The starting design was an antibody Fv that had no well-defined position on its target, an RNA-binding protein from Bacillota (possibly a single domain of it). All the complexes here were modelled, so structures and binding outcomes alike are predictions rather than measurements.

Target sequence: MIRPGSIVRPTAGQDQDRYFVVQSVEGCWVQLSDGRKRKLEHPKRKKLCHIQETGAVLEAAVTTNKQLRKALNSLGFVRTR

Starting Fv: VH: EVQLQQSGPELVKPGASVKISCKASGYTFTDHAMNWVKQSPEKSLEWIGEMDPGTGETTYNQNFKAKATLTVDQSSSTAYMQLKSLTSEDSAVYYCARIGIKPGFLRLLVMDVWGTGTTVTVSS VL: DIQMTQSPASLSASVGATVTITCRTSENITNLLAWYQQRQGKSPQLLVYAASNLADGVPSRFSGSGSGTQYSLKINSLQSEDVARYYCQHFFIKPYTFGGGTQLEIK

Computed backbone of the complex, before any changes:
């Protein structure tokens, strides 16, 4: 189930080979950030149906872009291209 | 101690249905998703699907959508899988497996506890 | 679906040997890979999660490694009780598919 803290991949579009952390879920929409190009201050908005959930979830709220990058890097959530 | 006790072996005829139970103990049933896995006589493993007893959500492997139905009874901490329209190809050992959450900076999903297994034999 | 190619399919080695089992994936699974041991007539048991983390109670002679699309399980100082079938599985994107398995025997 996708919730704040979920680590996800977009299914299509220019971001399909990037990984993001879900910041919020509102209806069929999610706000995504990766602490890189999509920083916490300027998240990307995506439809729920355009993302895929991974088996990793942040345990606690992330308050800095450094923490967010650290979380994504710890398991190799890096751009494959 | 976390345990998943499955129902006993089933010998059934083609075309029948079977309902396999998986009784959970030693943890809060609604905190962990339950997965189901088929092990063929050739020992290959196939992921069947997941039931989240906390939300009621199910996800099925496309190959099993027409075959399996996953349900739970929260009051008895029991997960069920019904298999319908059985054929000899459905003869297998079926496992339930809990999705565990490894603590730390990241919550990592893993099948950390497996059930005892239920052998289903479909005889012609 | 993510394809998991496990090799070798079977393996025979002497007590005390070091053996390595590999799992190749059709796409990057971000280290979200587990290894299981299934002894004859028993349920699978978790050995390794997230590619390299040993599950509780697993002897330190077991280790996991890898990243991206290639992962390995290594068993040092092989013991007779290590006779089992070994599987990899990913936890990246559903369905959570398995490798074909490796049967380990002692010669």
């Amino acid at each position: 189930m996708i919730r704040p803290g979920s680590i996800v991949r977009p299914t299509a579009g220019q971001d399909q080979d990037r990984y993001f952390v879900v910041q919020s879920v509102e209806g069929c929409w999610v706000q995504l950030s990766d602490g890189r190009k999509r920083k916490l201050e300027h998240p990307k908005r995506k439809k729920l149906c355009h993302i895929q959930e991974t088996g990793a979830v942040l345990e606690a709220a992330v308050t800095t872009n450094k923490q967010l990058r650290k979380a994504l890097n710890s398991l190799g959530f890096v751009r494959t291209r | 101690e976390v345990q998943l006790q499955q129902s006993g072996p089933e010998l059934v005829k083609p075309g029948a249905s079977v309902k396999i139970s998986c009784k959970a103990s030693g943890y809060t049933f609604t905190d962990h998703a339950m997965n189901w896995v088929k092990q063929s006589p050739e020992k290959s493993l196939e992921w069947i699907g997941e039931m989240d007893p906390g939300t009621g959500e199910t996800t099925y492997n496309q190959n099993f959508k027409a075959k399996a139905t996953l349900t739970v009874d929260q009051s008895s901490s029991t997960a069920y899988m019904q298999l319908k329209s059985l054929t000899s190809e459905d003869s297998a050992v079926y496992y339930c497996a809990r999705i565990g959450i490894k603590p730390g900076f990241l919550r990592l999903l893993v099948m950390d506890v497996w059930g005892t297994g239920t052998t289903v034999t479909v005889s012609s | 679906d993510i394809q998991m190619t496990q090799s070798p399919a079977s393996l025979s080695a002497s007590v005390g040997a070091t053996v390595t089992i590999t799992c190749r994936t059709s796409e990057n699974i971000t280290n979200l890979l587990a290894w299981y041991q299934q002894r004859q007539g028993k349920s699978p048991q978790l050995l390794v999660y997230a590619a390299s983390n040993l599950a509780d109670g697993v002897p330190s002679r077991f280790s996991g490694s890898g990243s991206g699309t290639q992962y390995s399980l290594k068993i040092n100082s092989l013991q007779s009780e290590d006779v089992a079938r070994y599987y990899c599985q990913h936890f990246f994107i559903k369905p959570y598919t398995f490798g074909g398995g490796t049967q380990l025997e002692i010669k």

H: and L: mark the binder's heavy and light chains, each numbered sequentially rather than by an antibody scheme. Residues without a prefix belong to the target.

H:R107Q, in CDR-H3, was predicted to be tolerated but no improvement on the start. It replaced a positive charge with a neutral amide. Neither version settled on the target, so there were no reliable contacts to compare, and the edit was dropped.

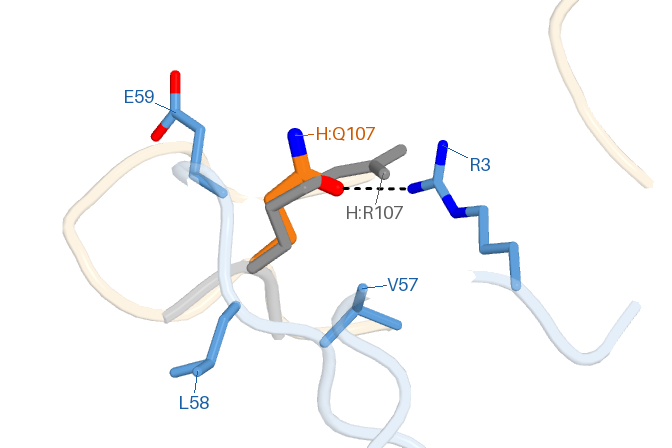
H:R107Q, with the old side chain in gray, the new one in orange, and target residues R3, V57, L58 and E59 in blue. The close-ups each come from a single predicted structure, whose polar contacts are dashed; some don't hold up in repeat predictions, and the text doesn't count them.

Pairing L:N28T in CDR-L1 with L:I93L in CDR-L3 left the prediction essentially unchanged. One position stayed small and polar, the other stayed hydrophobic, and the placement of the Fv remained uncertain. Neither edit was kept.

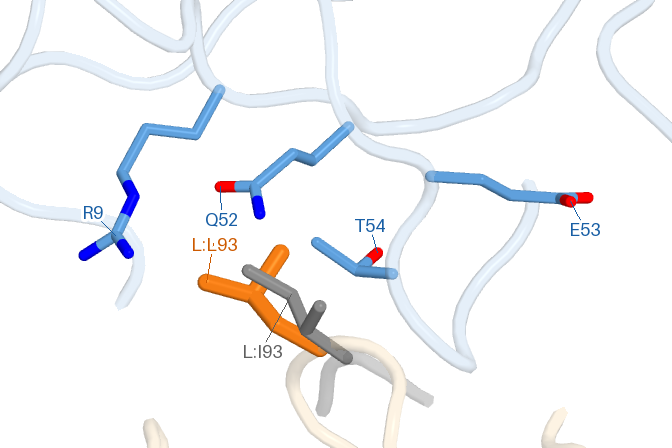
L:I93L with target residues R9, Q52, E53 and T54.

The L:I93D mutant came out behind the start in the prediction. Since leucine had been tolerated there, the charge or shorter reach of aspartate may have been the problem, though no dependable contacts were available to support that.

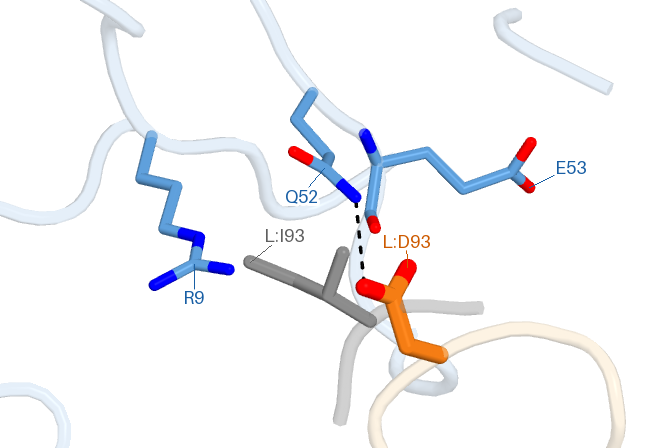
L:I93D alongside R9, Q52 and E53 of the target.

L:L32V, in CDR-L1, was a predicted loss. Valine is shorter than leucine and branches closer to the backbone, so it may have offered less useful hydrophobic surface. The binding mode was still unresolved.

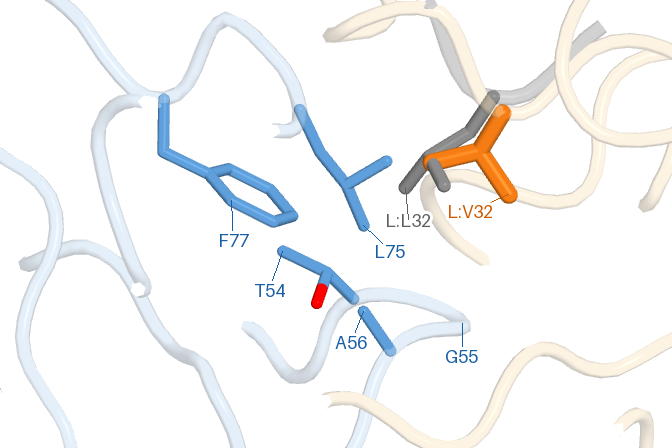
L:L32V with target residues T54, G55, A56, L75 and F77.

With H:R107E, predicted affinity fell. Removing the positive charge had made little difference, which suggests that adding a negative one was the costly part. Without a trustworthy pose, no particular repulsion could be identified.

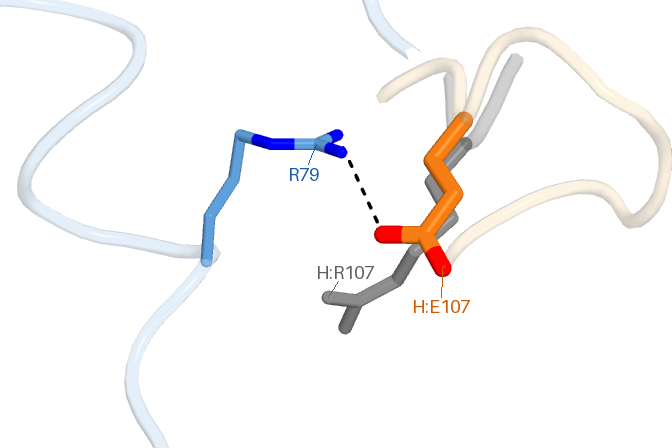
H:R107E and target residue R79, with the old binder laid onto the new pose.

L:T30L, in CDR-L1, came out level with the start in the prediction. A larger, purely hydrophobic side chain did not give the Fv a definite seat, and the threonine stayed.

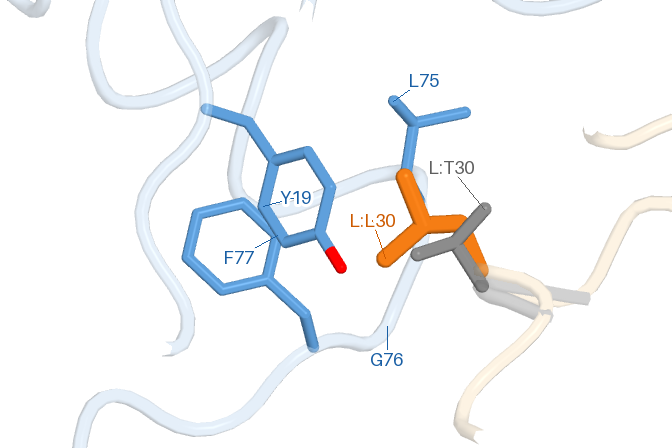
L:T30L with Y19, L75, G76 and F77 of the target.

Combining H:F105M in CDR-H3 with L:T30N was predicted to be damaging. An aromatic ring became a flexible thioether, and a hydroxyl side chain became an amide. Either could have been responsible, and the modelled complex was too uncertain to tell which.

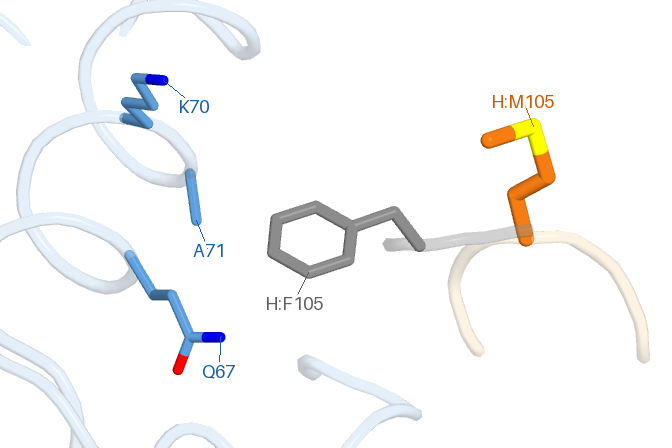
H:F105M with target residues Q67, K70 and A71.

L:T30P came out ahead of the start in the prediction and became the best design so far. The Fv now took up a well-defined position, with L:P30 resting against Y19 and F77, both in target loops. Proline's ring often sits well against aromatic faces, and it also restricts the backbone. Leucine had brought no benefit here, so ring shape or a stiffer CDR-L1 probably mattered more than hydrophobicity alone.

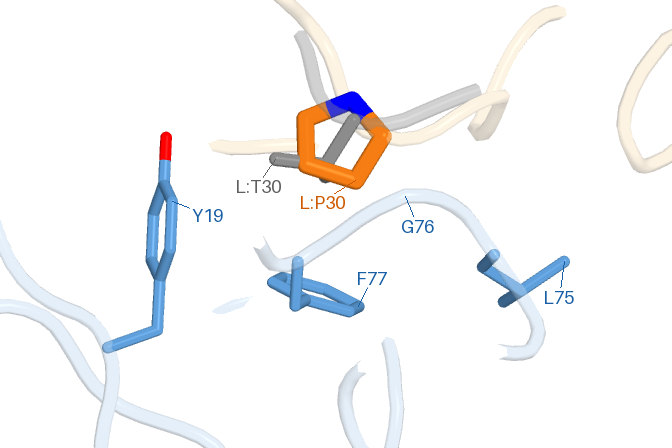
L:T30P with target residues Y19, L75, G76 and F77.

Adding L:L32Y and L:I93G to that design produced a large predicted loss. L:L32 had lain against G55 and L:I93 against Q52 and T54, but the mutant no longer held a clear pose. Tyrosine may have been too bulky so close to the target backbone, while glycine removed a packing side chain and could have loosened CDR-L3. Their effects could not be separated, and both were discarded.

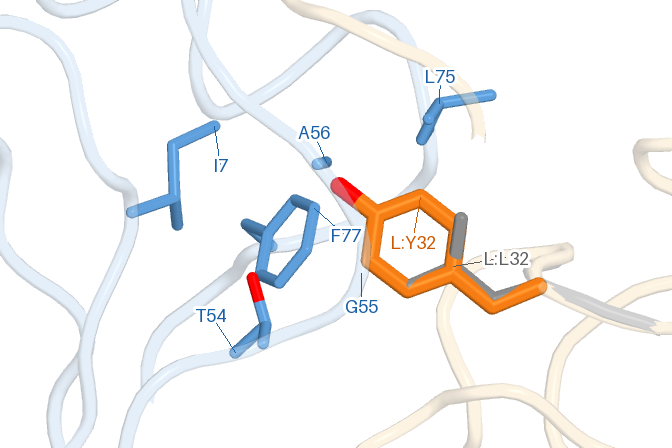
L:L32Y laid onto the earlier design's pose, with target residues including G55, A56, L75 and F77.

Predicted affinity fell when H:F105Y was combined with L:E27W in CDR-L1. Beforehand, H:F105 had contacted L58 and A71 and made a backbone hydrogen bond with E59, while L:E27 had formed a salt bridge with R9. Afterwards the placement was unreliable. Tryptophan cannot replace that charge pair, and tyrosine's hydroxyl may have suited the nonpolar patch poorly, so either edit could explain the result.

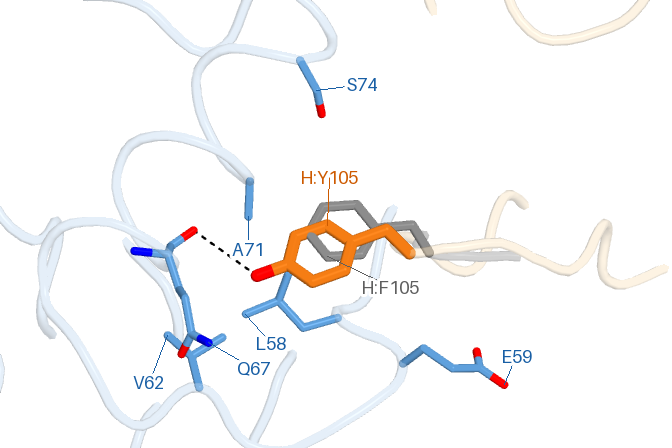
H:F105Y with target residues including L58, E59, A71 and S74.

L:I93V was predicted to be tolerated, with no gain to carry forward. The shorter valine still met Q52 but no longer reached T54. That contact with T54 therefore seemed dispensable, at least while a branched hydrophobic residue remained in place.

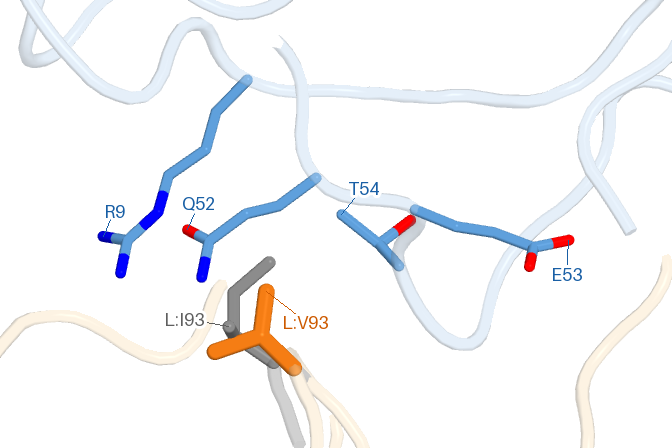
L:I93V beside target residues R9, Q52, E53 and T54.

H:L106V, in CDR-H3, made no appreciable difference to the prediction. Valine kept leucine's contacts with L58 and L75 and added A56, but H:L108 lost its own contact with A56. The packing appeared to have been redistributed without improving, and the leucine was retained.

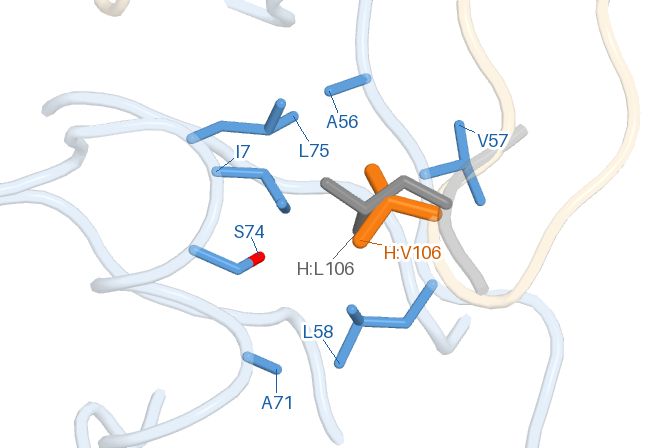
H:L106V with target residues including A56, L58, A71 and L75.

The H:G104N mutant, also in CDR-H3, matched the best design so far in the prediction. Glycine had only grazed E59, and asparagine found no consistent partner. The new side chain apparently had little to do with the interface, and it was not kept.

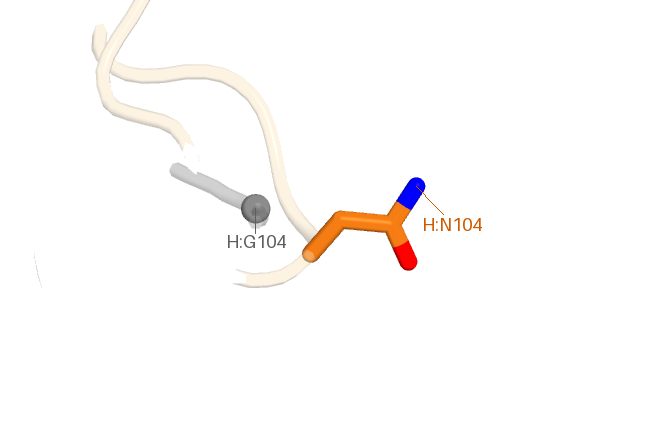
H:G104N, with no target residue near enough to be drawn.

Together, H:F105L and H:L106I gave a predicted gain, and both joined L:T30P in the best design so far. H:L105 preserved phenylalanine's contacts with L58 and A71 and its backbone hydrogen bond with E59. H:I106 kept L75 and exchanged L58 for A56 and A71, while H:L108 let go of A56. The aliphatic pair may have fitted better where the target's strand meets the helix carrying A71. Neither edit was tested alone, so the credit belongs to the pair.

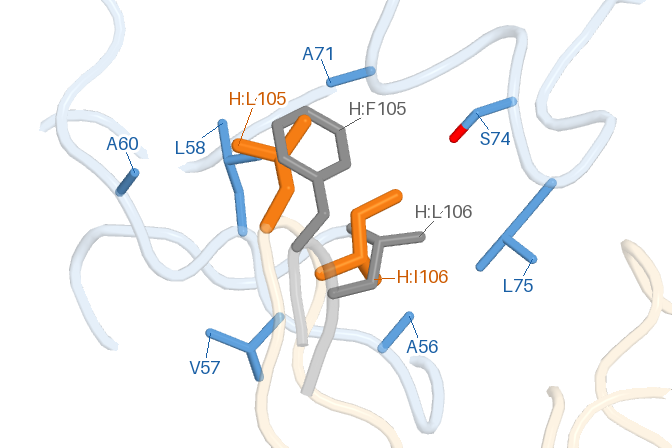
H:F105L and H:L106I with target residues including A56, L58, A60, A71 and L75.

L:N31A in CDR-L1 with L:F91L in CDR-L3 was neutral in the prediction and was set aside. L:N31 had leaned on L75, which alanine only brushed. L:F91 had made a backbone hydrogen bond with G55, whereas leucine kept just a marginal contact. Meanwhile L:L32 picked up packing against G55, which may have offset those losses.

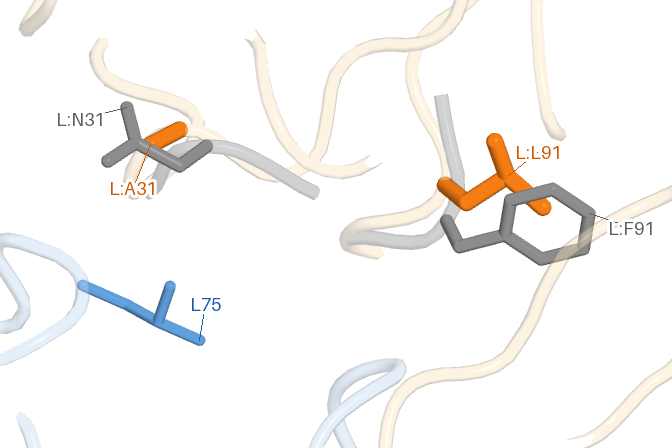
L:N31A and L:F91L with target residue L75.

L:F91Y came out far ahead of the best design so far in the prediction and was kept. Tyrosine retained the backbone hydrogen bond with G55 and also packed against that residue. L:L32 gained contact with G55 too, while H:L105 lost L58. Glycine leaves the target backbone open to close approach, so a snugger fit there is a plausible explanation. The L:L32 contact alone was probably insufficient, since the preceding mutant had also gained it. No hydrogen bond from the new hydroxyl to the target appeared, and the contacts only partly explain so large an effect.

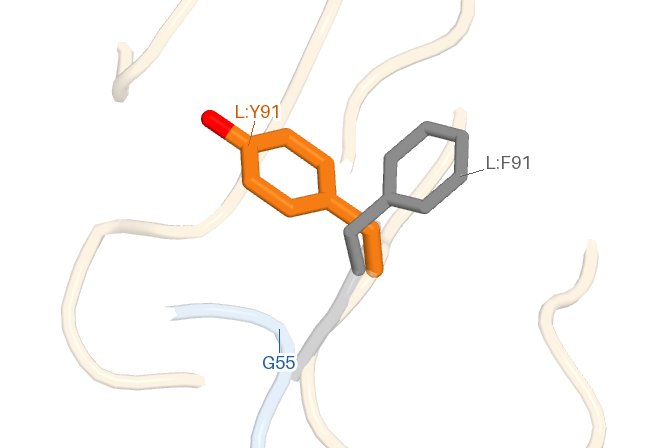
L:F91Y with target residue G55.

The best design overall carried L:T30P, H:F105L, H:L106I and L:F91Y. It had a confidently modelled interface and represented a large predicted gain over the start.

Final Fv: VH: EVQLQQSGPELVKPGASVKISCKASGYTFTDHAMNWVKQSPEKSLEWIGEMDPGTGETTYNQNFKAKATLTVDQSSSTAYMQLKSLTSEDSAVYYCARIGIKPGLIRLLVMDVWGTGTTVTVSS VL: DIQMTQSPASLSASVGATVTITCRTSENIPNLLAWYQQRQGKSPQLLVYAASNLADGVPSRFSGSGSGTQYSLKINSLQSEDVARYYCQHYFIKPYTFGGGTQLEIK

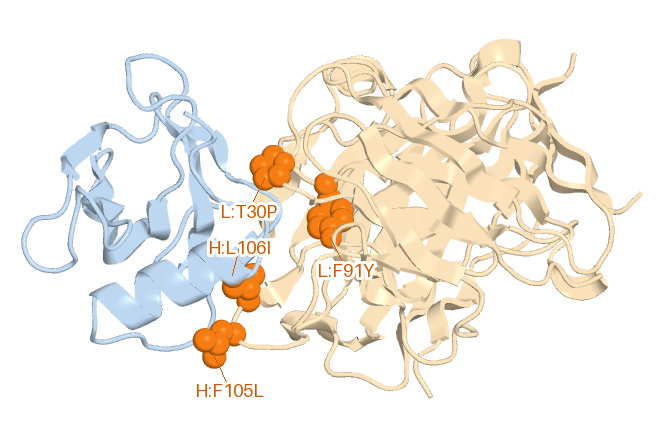
The whole final complex, with the target in pale blue, the binder in pale orange, and side chains that differ from the start as orange spheres.

The predictions favored a binder that pairs with the target's backbone from G55 to E59. In the final model, L:Y91, L:F92 and H:L109 made backbone hydrogen bonds with G55, H:R107 with V57, and H:L105 with E59. Although these bonds ran through the main chain, side chains still mattered, and tyrosine was much preferred to phenylalanine at L:91.

Around that stretch, the models favored compact hydrophobic residues. Proline at L:30 met Y19 and F77, and leucine at L:32 covered G55, A56 and F77. In CDR-H3, H:L105 lay against A60, H:I106 against A56, L58, A71 and L75, and H:L108 against L75. The aromatic L:F92 contacted R9, Y19 and T54, while L:93 accepted isoleucine or valine beside Q52. Charged residues completed the interface: L:E27 paired with R9, H:R107 paired with E59, and H:E57 hydrogen bonded to the backbone of M1.

The predictions argued against acidic residues at H:107 or L:93 and against shortening L:32 to valine, although those results came before the pose was defined. They also disfavored tyrosine at L:32 with glycine at L:93, tyrosine at H:105 with tryptophan at L:27, and methionine at H:105 with asparagine at L:30, each tested only as a pair.